# Nanobody edits against a DUF3168 domain-containing protein

The target was a DUF3168 domain-containing protein from Pseudomonadota.

Target sequence: MANPTFESIRLAIERRLATWDGVPVEYDGAPHCPALKAAIEAKQSWVRCTIQHTQSITAGIGSSPCVRRTGLVQFQVFTDRLKSSRPAALLADSLAAHFEYYQDGQFETQAASVQRIGDSDGWYMYLVSLPFRMG

Starting nanobody, numbered sequentially along the chain: DVQLVESGGGLVQPGGSLRLSCAASGFTISGKSMGWFRQAPGKEREFIGTILGVIDSPWYAVSEKGRFTISRDNSKNTLYLQMNSLRPEDTAVYYCARVGGARLGENVEYWGQGTLVTVSS

Predicted structure:
Amino acid sequence: MANPTFESIRLAIERRLATWDGVPVEYDGAPHCPALKAAIEAKQSWVRCTIQHTQSITAGIGSSPCVRRTGLVQFQVFTDRLKSSRPAALLADSLAAHFEYYQDGQFETQAASVQRIGDSDGWYMYLVSLPFRMG
Amino acid sequence: DVQLVESGGGLVQPGGSLRLSCAASGFTISGKSMGWFRQAPGKEREFIGTILGVIDSPWYAVSEKGRFTISRDNSKNTLYLQMNSLRPEDTAVYYCARVGGARLGENVEYWGQGTLVTVSS
């Protein structure tokens, strides 16, 4: 089996996220999307996806060892602070349910964690974090 | 058998208002993201906005600047588009859709047949 690439991790996350029936997502490293920028100015709910790679580990033994890539995919959920915080909690639950214990080939996620980060600049913000591995 | 049937289109003068309806059958719209699109002659289909399934609130492509309102009546399994202050450039076939995914407007599961709106004096 070929060792997983960081690009394959990004693709796996983006592929799963594309099927999430939620709100618009700013993908990690994506250029500014004018429609998303306008929605943010109008205080419409949105999510920022950030992928944080951690140290890769050697998995297996022998002359051609396998590499396991690990990390954390994080979603910052933003909803209008002038409304209740319930929409942010619902979106966080929906993200957790969509991504928790997901498997796509060698890509796997684990249990989600959800934190209310509080509110700033007119937004409620929840953070959904999912550890992942590939390999 | 999923069906989305739009109605309420027609001829309207500039500055007028029109309410489009989309009757859904074969599934329950409650909890689903449901949206409106339009296609003007010679143009690509344009996303107008959606009512989001998870948080049950509207989300708009901002090009319409508050002239359009999306709502639904779950008891009638019907989605609505209220259009106000209509302009000739709003002339288009309007489509109801069941949308999905985080990239609204790019992942349409089912399309309606469309209803024609003509804005002309």
């Amino acid at each position: 089996m070929a060792n997983p690439t960081f690009e394959s991790i990004r693709l796996a996350i983006e592929r799963r996220l594309a099927t999430w029936d939620g709100v618009p997502v700013e993908y990690d490293g994506a250029p500014h999307c004018p429609a998303l920028k306008a929605a943010i100015e109008a205080k419409q709910s949105w999510v920022r996806c950030t992928i944080q790679h951690t140290q890769s580990i050697t998995a297996g033994i022998g002359s051609s060892p396998c590499v396991r890539r690990t990390g954390l995919v994080q979603f910052q959920v933003f909803t209008d602070r002038l409304k209740s915080s319930r929409p942010a909690a619902l979106l966080a639950d929906s993200l957790a349910a969509h991504f928790e214990y997901y498997q796509d080939g060698q890509f796997e996620t684990q249990a989600a964690s959800v934190q209310r980060i509080g509110d700033s600049d007119g937004w409620y913000m929840y953070l959904v974090s999912l550890p992942f591995r590939m390999g | 058998d999923v069906q989305l049937v739009e109605s309420g289109g027609g001829l309207v003068q500039p500055g007028g208002s029109l309410r489009l309806s989309c009757a859904a059958s074969g599934f329950t719209i409650s909890g689903k993201s449901m949206g409106w699109f339009r296609q003007a002659p010679g143009k690509e289909r344009e996303f107008i906005g959606t009512i989001l399934g998870v948080i049950d609130s509207p989300w708009y492509a901002v090009s319409e600047k508050g002239r359009f309102t999306i709502s639904r009546d779950n008891s009638k399994n019907t989605l609505y588009l209220q259009m106000n202050s209509l302009r000739p450039e709003d002339t288009a076939v309007y489509y109801c859709a069941r949308v999905g995914g985080a990239r609204l407007g790019e992942n349409v599961e089912y399309w309606g047949q469309g209803t024609l709106v003509t804005v002309s004096s």

All structures and binding changes here were predicted by computation, and none was measured.

## The CDR3 contacts and the CDR2 tip

The first mutant changed the binder's Arg103 to Gly, removing a CDR3 side chain that lay against the target's Tyr27. The modelled interaction became much weaker, and no reliable pose emerged. Glycine probably gave up the packing on the aromatic ring and made the loop more flexible. The starting sequence remained the working design.

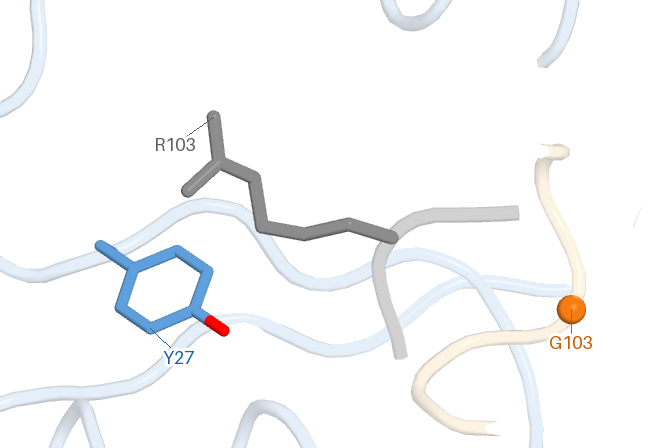
Arg103 to Gly near the target's Tyr27, with the old side chain in gray, the new residue in orange and target residues in blue. Each close-up shows one of several predicted models, with close polar atoms joined by dashes; the description keeps to bonds found in a majority of the models.

Next came Val54 to Leu in CDR2, where the valine sat against Leu90, Leu91 and Ser94 on a target helix. This edit was expected to hurt badly, and the binder could not be placed with confidence. Leucine is also hydrophobic, so its greater length or different branching was the likely problem.

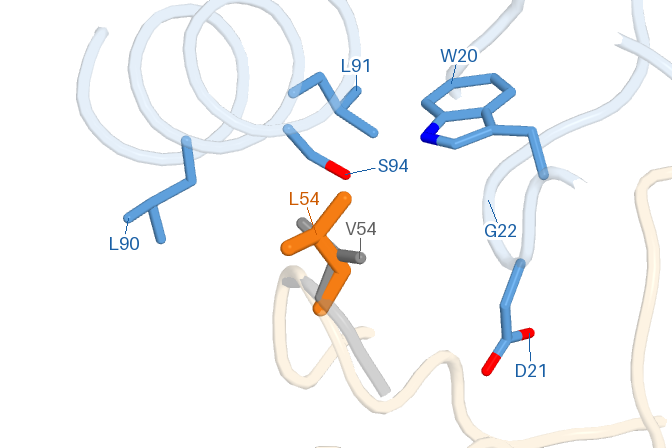
Val54 to Leu among the target's Trp20, Asp21, Gly22, Leu90, Leu91 and Ser94.

Leu104 to Ser replaced a CDR3 residue that rested on the target's Pro24. A much weaker modelled interaction followed, with no dependable pose. A small polar side chain was presumably a poor partner for the nonpolar proline ring.

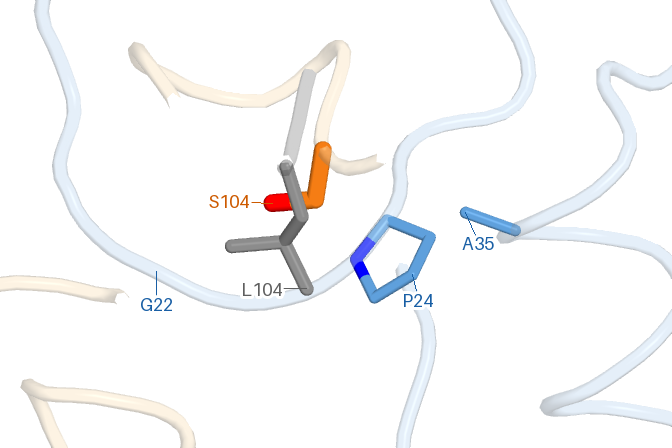
Leu104 to Ser near the target's Gly22, Pro24 and Ala35.

## Around the target's Asp21 loop

Gly100 to Tyr put an aromatic ring at a CDR3 position that had only grazed the target's Asp21. The modelled interaction got much stronger, and this mutant became the working design. Tyr100 lay across the target's Ala18, Thr19, Trp20 and Asp21, where a helix gives way to a loop. The binder's Ser33, Gly53 and Val54 also gained hydrogen bonds to the backbone of Asp21. The ring probably covered unused surface and helped seat the neighbouring binder loops.

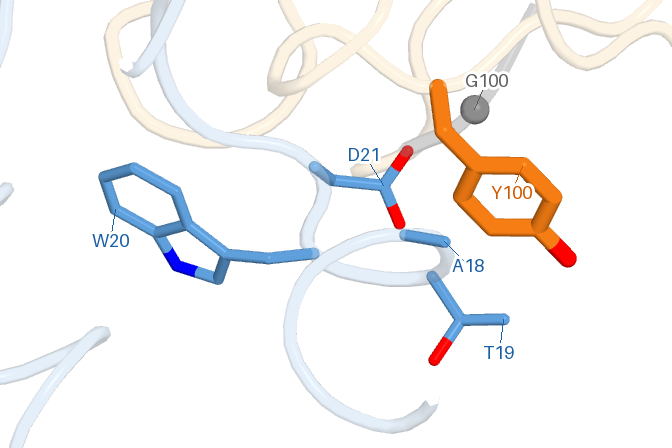
Gly100 to Tyr beside the target's Ala18, Thr19, Trp20 and Asp21.

A double mutant combined Leu52 to Asp in CDR2 with Leu104 to Gly in CDR3. These leucines had touched the target's Val23 and Pro24, respectively. The pair was expected to hurt severely, and it gave no trustworthy pose. Lost hydrophobic packing was a plausible cause, though this mutant alone could not separate the edits.

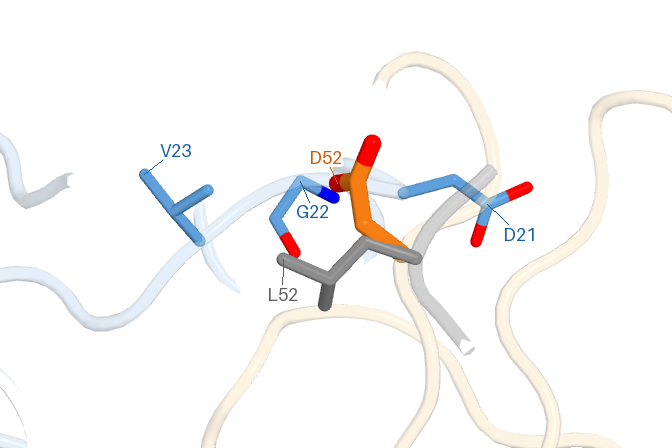
Leu52 to Asp near the target's Asp21, Gly22 and Val23.

Another mutant paired Leu52 to Asp with Val99 to Ala. Leu52 had rested on the target's Val23, while Val99 in CDR3 only brushed its Asp21. The modelled interaction got stronger, and both edits joined Tyr100 in the working design.

Asp52 packed against the target's Gly22 and Val23, and Ala99 made no lasting contact. The binder's Ile55 now reached the target's Leu90, and Trp59 reached its Ala35. At the target's Asp21, Ser33 traded side-chain hydrogen bonds for packing, and Val54 lost its backbone hydrogen bond. A small resettling of the interface may have brought the gain, but neither edit could be credited alone. Since Asp52 was tolerated here, Gly104 became the likelier cause of the previous loss.

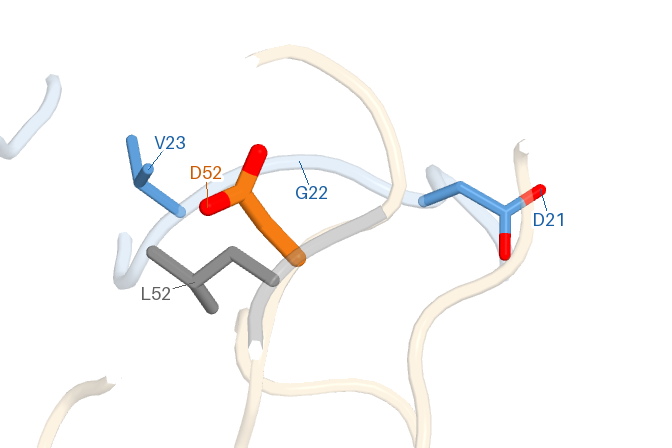
Leu52 to Asp, from the mutant also carrying Ala99, beside the target's Asp21, Gly22 and Val23.

## The CDR1 and CDR2 side

Gly31 to Ala and Ile55 to Val were tried together. Gly31 in CDR1 had skimmed the target's Asp21, and Ile55 in CDR2 had nestled against its Pro87, Leu90 and Leu91. The modelled interaction weakened sharply, leaving the pose uncertain. Valine may have been too short for that hydrophobic patch, or alanine may have disturbed a backbone shape that needed glycine.

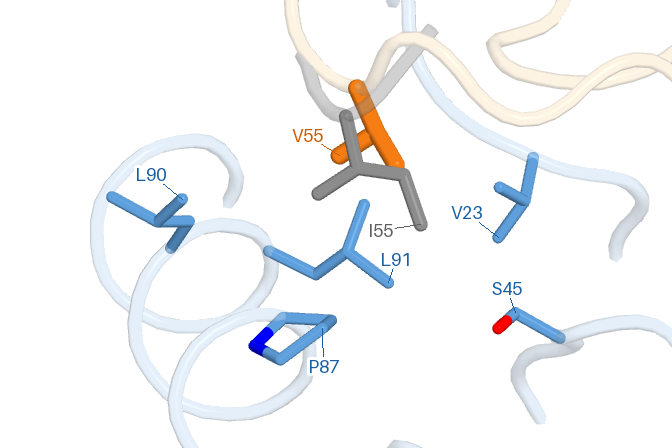
Ile55 to Val, overlaid on the earlier pose, with the target's Val23, Ser45, Pro87, Leu90 and Leu91.

Asp52 to Asn exchanged a carboxylate for a neutral amide where the binder met the target's Gly22 and Val23. It was expected to hurt a great deal. Asn52 formed a hydrogen bond to the backbone of Gly22 in place of the earlier packing, and the binder's Leu104 came off the target's Pro24. The binder's Ser33, Val54 and Gly101 gained contacts with the target loop, but the lost packing apparently mattered more.

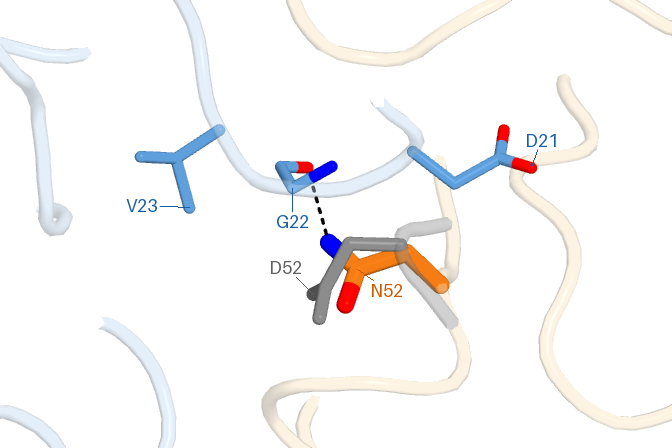
Asp52 to Asn beside the target's Asp21, Gly22 and Val23.

Val54 to Phe introduced a ring where valine had met the target's Leu90, Leu91 and Ser94. The result was a far weaker modelled interaction without a credible pose. Together with the leucine mutant, this suggested that the site had little room for anything larger than valine.

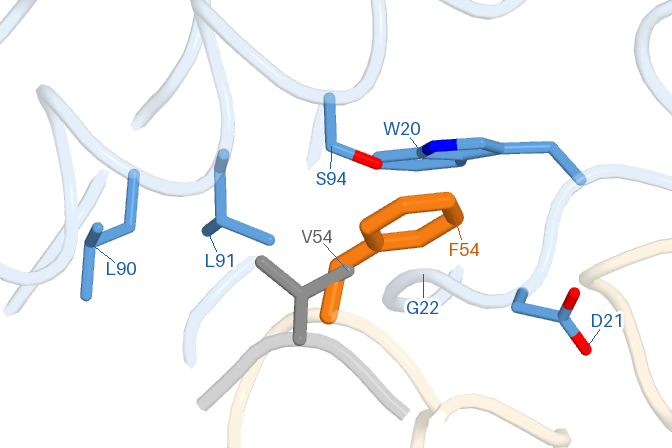
Val54 to Phe, overlaid on the earlier pose, with the target's Trp20, Asp21, Gly22, Leu90, Leu91 and Ser94.

In CDR1, Lys32 to Tyr was combined with Ser33 to Lys. Lys32 had hardly reached the target's Asp21, whereas Ser33 packed against it and bonded to it through its own backbone. These edits were expected to hurt greatly, and the binder had no convincing placement. Lysine can pair with aspartate, but here it may have been too long for the space serine occupied. The tyrosine could also have been responsible.

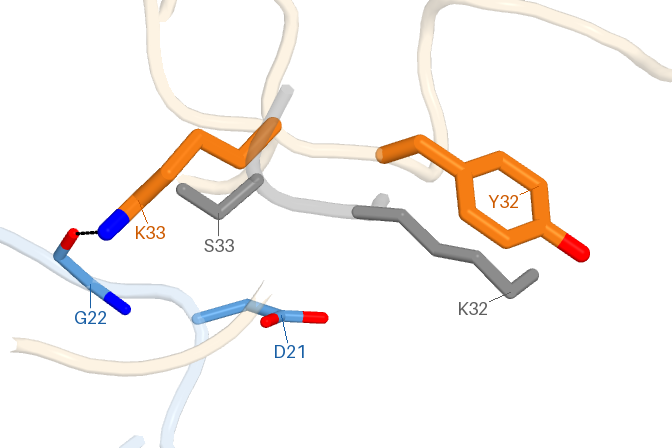
Ser33 to Lys and Lys32 to Tyr near the target's Asp21 and Gly22.

## Along CDR3

Arg103 to Gly was tried again in the current working design, where the arginine both lay on the target's Tyr27 and formed a salt bridge with its Glu14. The modelled interaction got much weaker. Gly103 held no steady contact, and the binder adopted a different pose. Losses in both backgrounds suggested that the arginine helped anchor the loop.

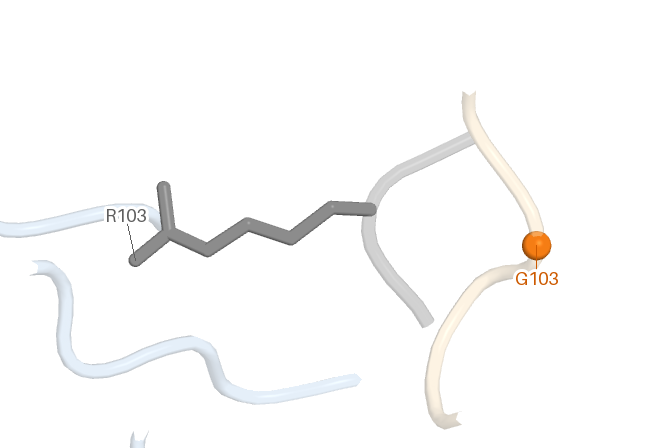
Arg103 to Gly, with the earlier binder overlaid on the mutant's pose and no target residue near enough to draw.

Gly101 to Ser added a small side chain where the binder passed lightly over the target's Gly22, Val23 and Pro24. This was expected to hurt substantially. The pose shifted, Ser101 found no stable partner, and the binder's Arg103 lost its salt bridge to the target's Glu14. Glycine probably allowed a close approach or a backbone turn that serine could not match.

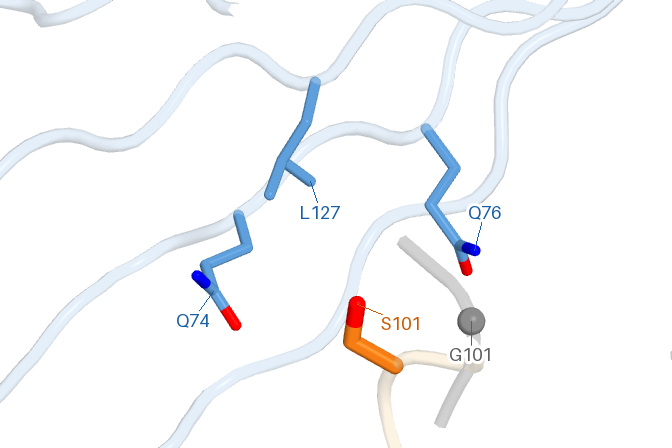
Gly101 to Ser, with the earlier binder overlaid on the mutant's pose, near the target's Gln74, Gln76 and Leu127.

Tyr100 to His altered the ring that covered the target's Ala18, Thr19 and Trp20. The modelled interaction was far weaker, and the pose could not be trusted. The smaller, more polar ring presumably covered that surface less well.

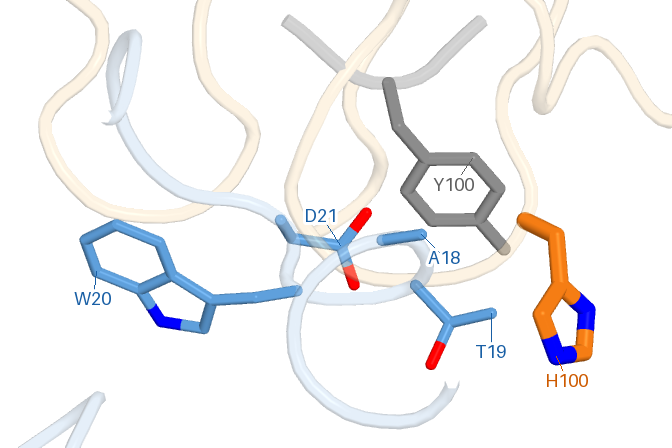
Tyr100 to His, overlaid on the earlier pose, with the target's Ala18, Thr19, Trp20 and Asp21.

Tyr100 to Ile was then paired with Asn107 to Thr. The tyrosine had covered that same patch, and Asn107 had made a hydrogen bond to the backbone of the target's Ala18. Together they were expected to hurt badly, and no reliable pose was found. Isoleucine lacks a flat ring and threonine has less reach than asparagine, so either edit could have caused the loss.

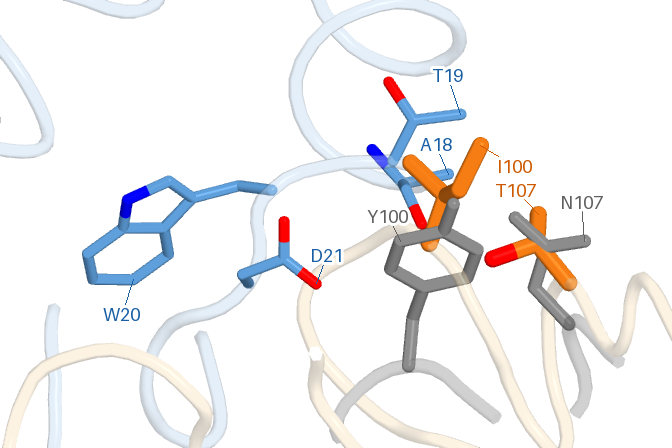
Tyr100 to Ile and Asn107 to Thr, overlaid on the earlier pose, with the target's Ala18, Thr19, Trp20 and Asp21.

## The target's Val23 and Ala18

Asp52 to Ile placed a hydrophobic side chain where the binder's aspartate had met the target's Gly22 and Val23. The modelled interaction was essentially unchanged, and the working design kept Asp52. Ile52 packed against the same residues. Elsewhere the binder gained hydrogen bonds to the target's Gln44 and Ser45, lost its contact with Ala35 and rearranged those with Asp21. A negative charge therefore seemed unnecessary at position 52. Leucine, aspartate and isoleucine all packed on the target's Val23 while asparagine did not, which may have been the difference that counted.

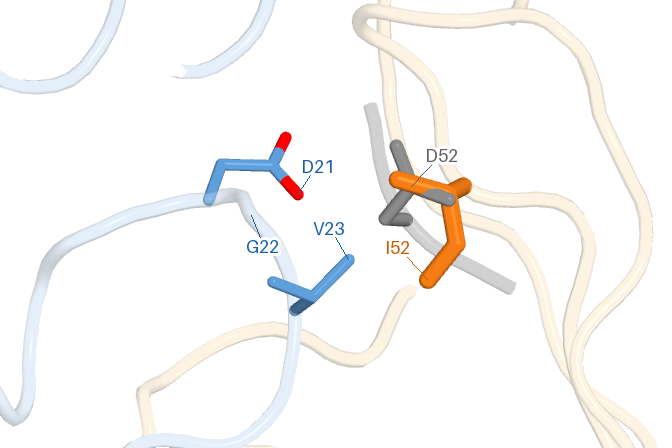
Asp52 to Ile beside the target's Asp21, Gly22 and Val23.

Asn107 to Glu changed the CDR3 side chain that was hydrogen-bonded to the backbone of the target's Ala18. The modelled interaction weakened greatly, with no clear placement of the binder. Asparagine can donate a hydrogen bond to a backbone carbonyl and charged glutamate cannot, which may explain the loss.

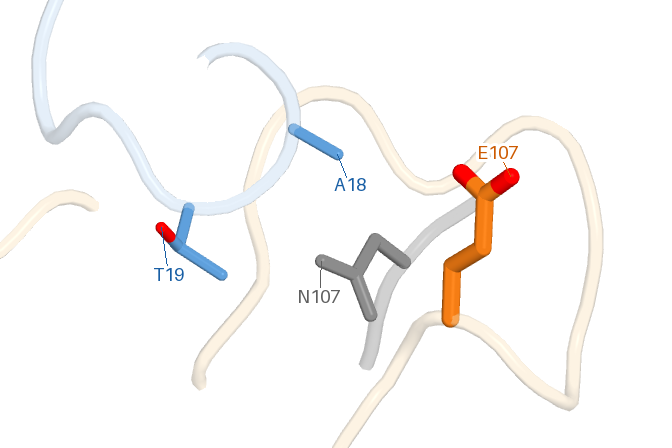
Asn107 to Glu, overlaid on the earlier pose, with the target's Ala18 and Thr19.

## The whole interface

The best design carried Leu52 to Asp, Val99 to Ala and Gly100 to Tyr. Its modelled interaction was much stronger than that of the starting nanobody, and its interface was predicted with confidence.

Final nanobody: DVQLVESGGGLVQPGGSLRLSCAASGFTISGKSMGWFRQAPGKEREFIGTIDGVIDSPWYAVSEKGRFTISRDNSKNTLYLQMNSLRPEDTAVYYCARAYGARLGENVEYWGQGTLVTVSS

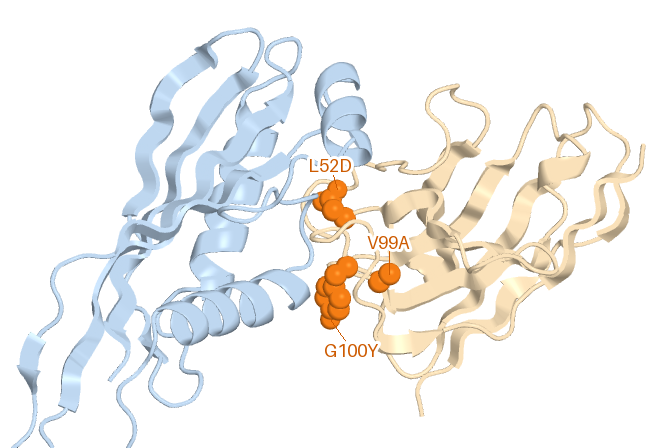
The final complex, with the target in pale blue, the binder in pale orange and side chains that differ from the start as orange spheres.

The predictions favored a binder that surrounded the target's loop from Trp20 to Val25 and reached the helices beside it. In CDR3, they favored tyrosine at position 100 over the target's Ala18 to Trp20, the largest predicted gain. They also favored arginine at 103 for the target's Glu14 and Tyr27, hydrophobic leucine at 104 for its Pro24, and asparagine at 107 for the backbone of its Ala18. In CDR2, they favored compact valine at 54 and probably isoleucine at 55 against the helix bearing the target's Leu90 and Leu91. Aspartate and isoleucine served about equally at 52, both packing on the target's Gly22 and Val23.

The final model also included a salt bridge from the binder's Arg98 to the target's Asp21, packing by the binder's Trp59, and backbone hydrogen bonds from its Gly53 and Ala102. None of these positions was edited, so their preferences remained unknown.

The predictions argued against enlarging the binder's Val54 or Gly101, trimming Arg103 or Leu104, and placing asparagine at 52, histidine at 100 or glutamate at 107. Larger residues at 31 and 33 also looked unfavorable, though they were tried only alongside other edits.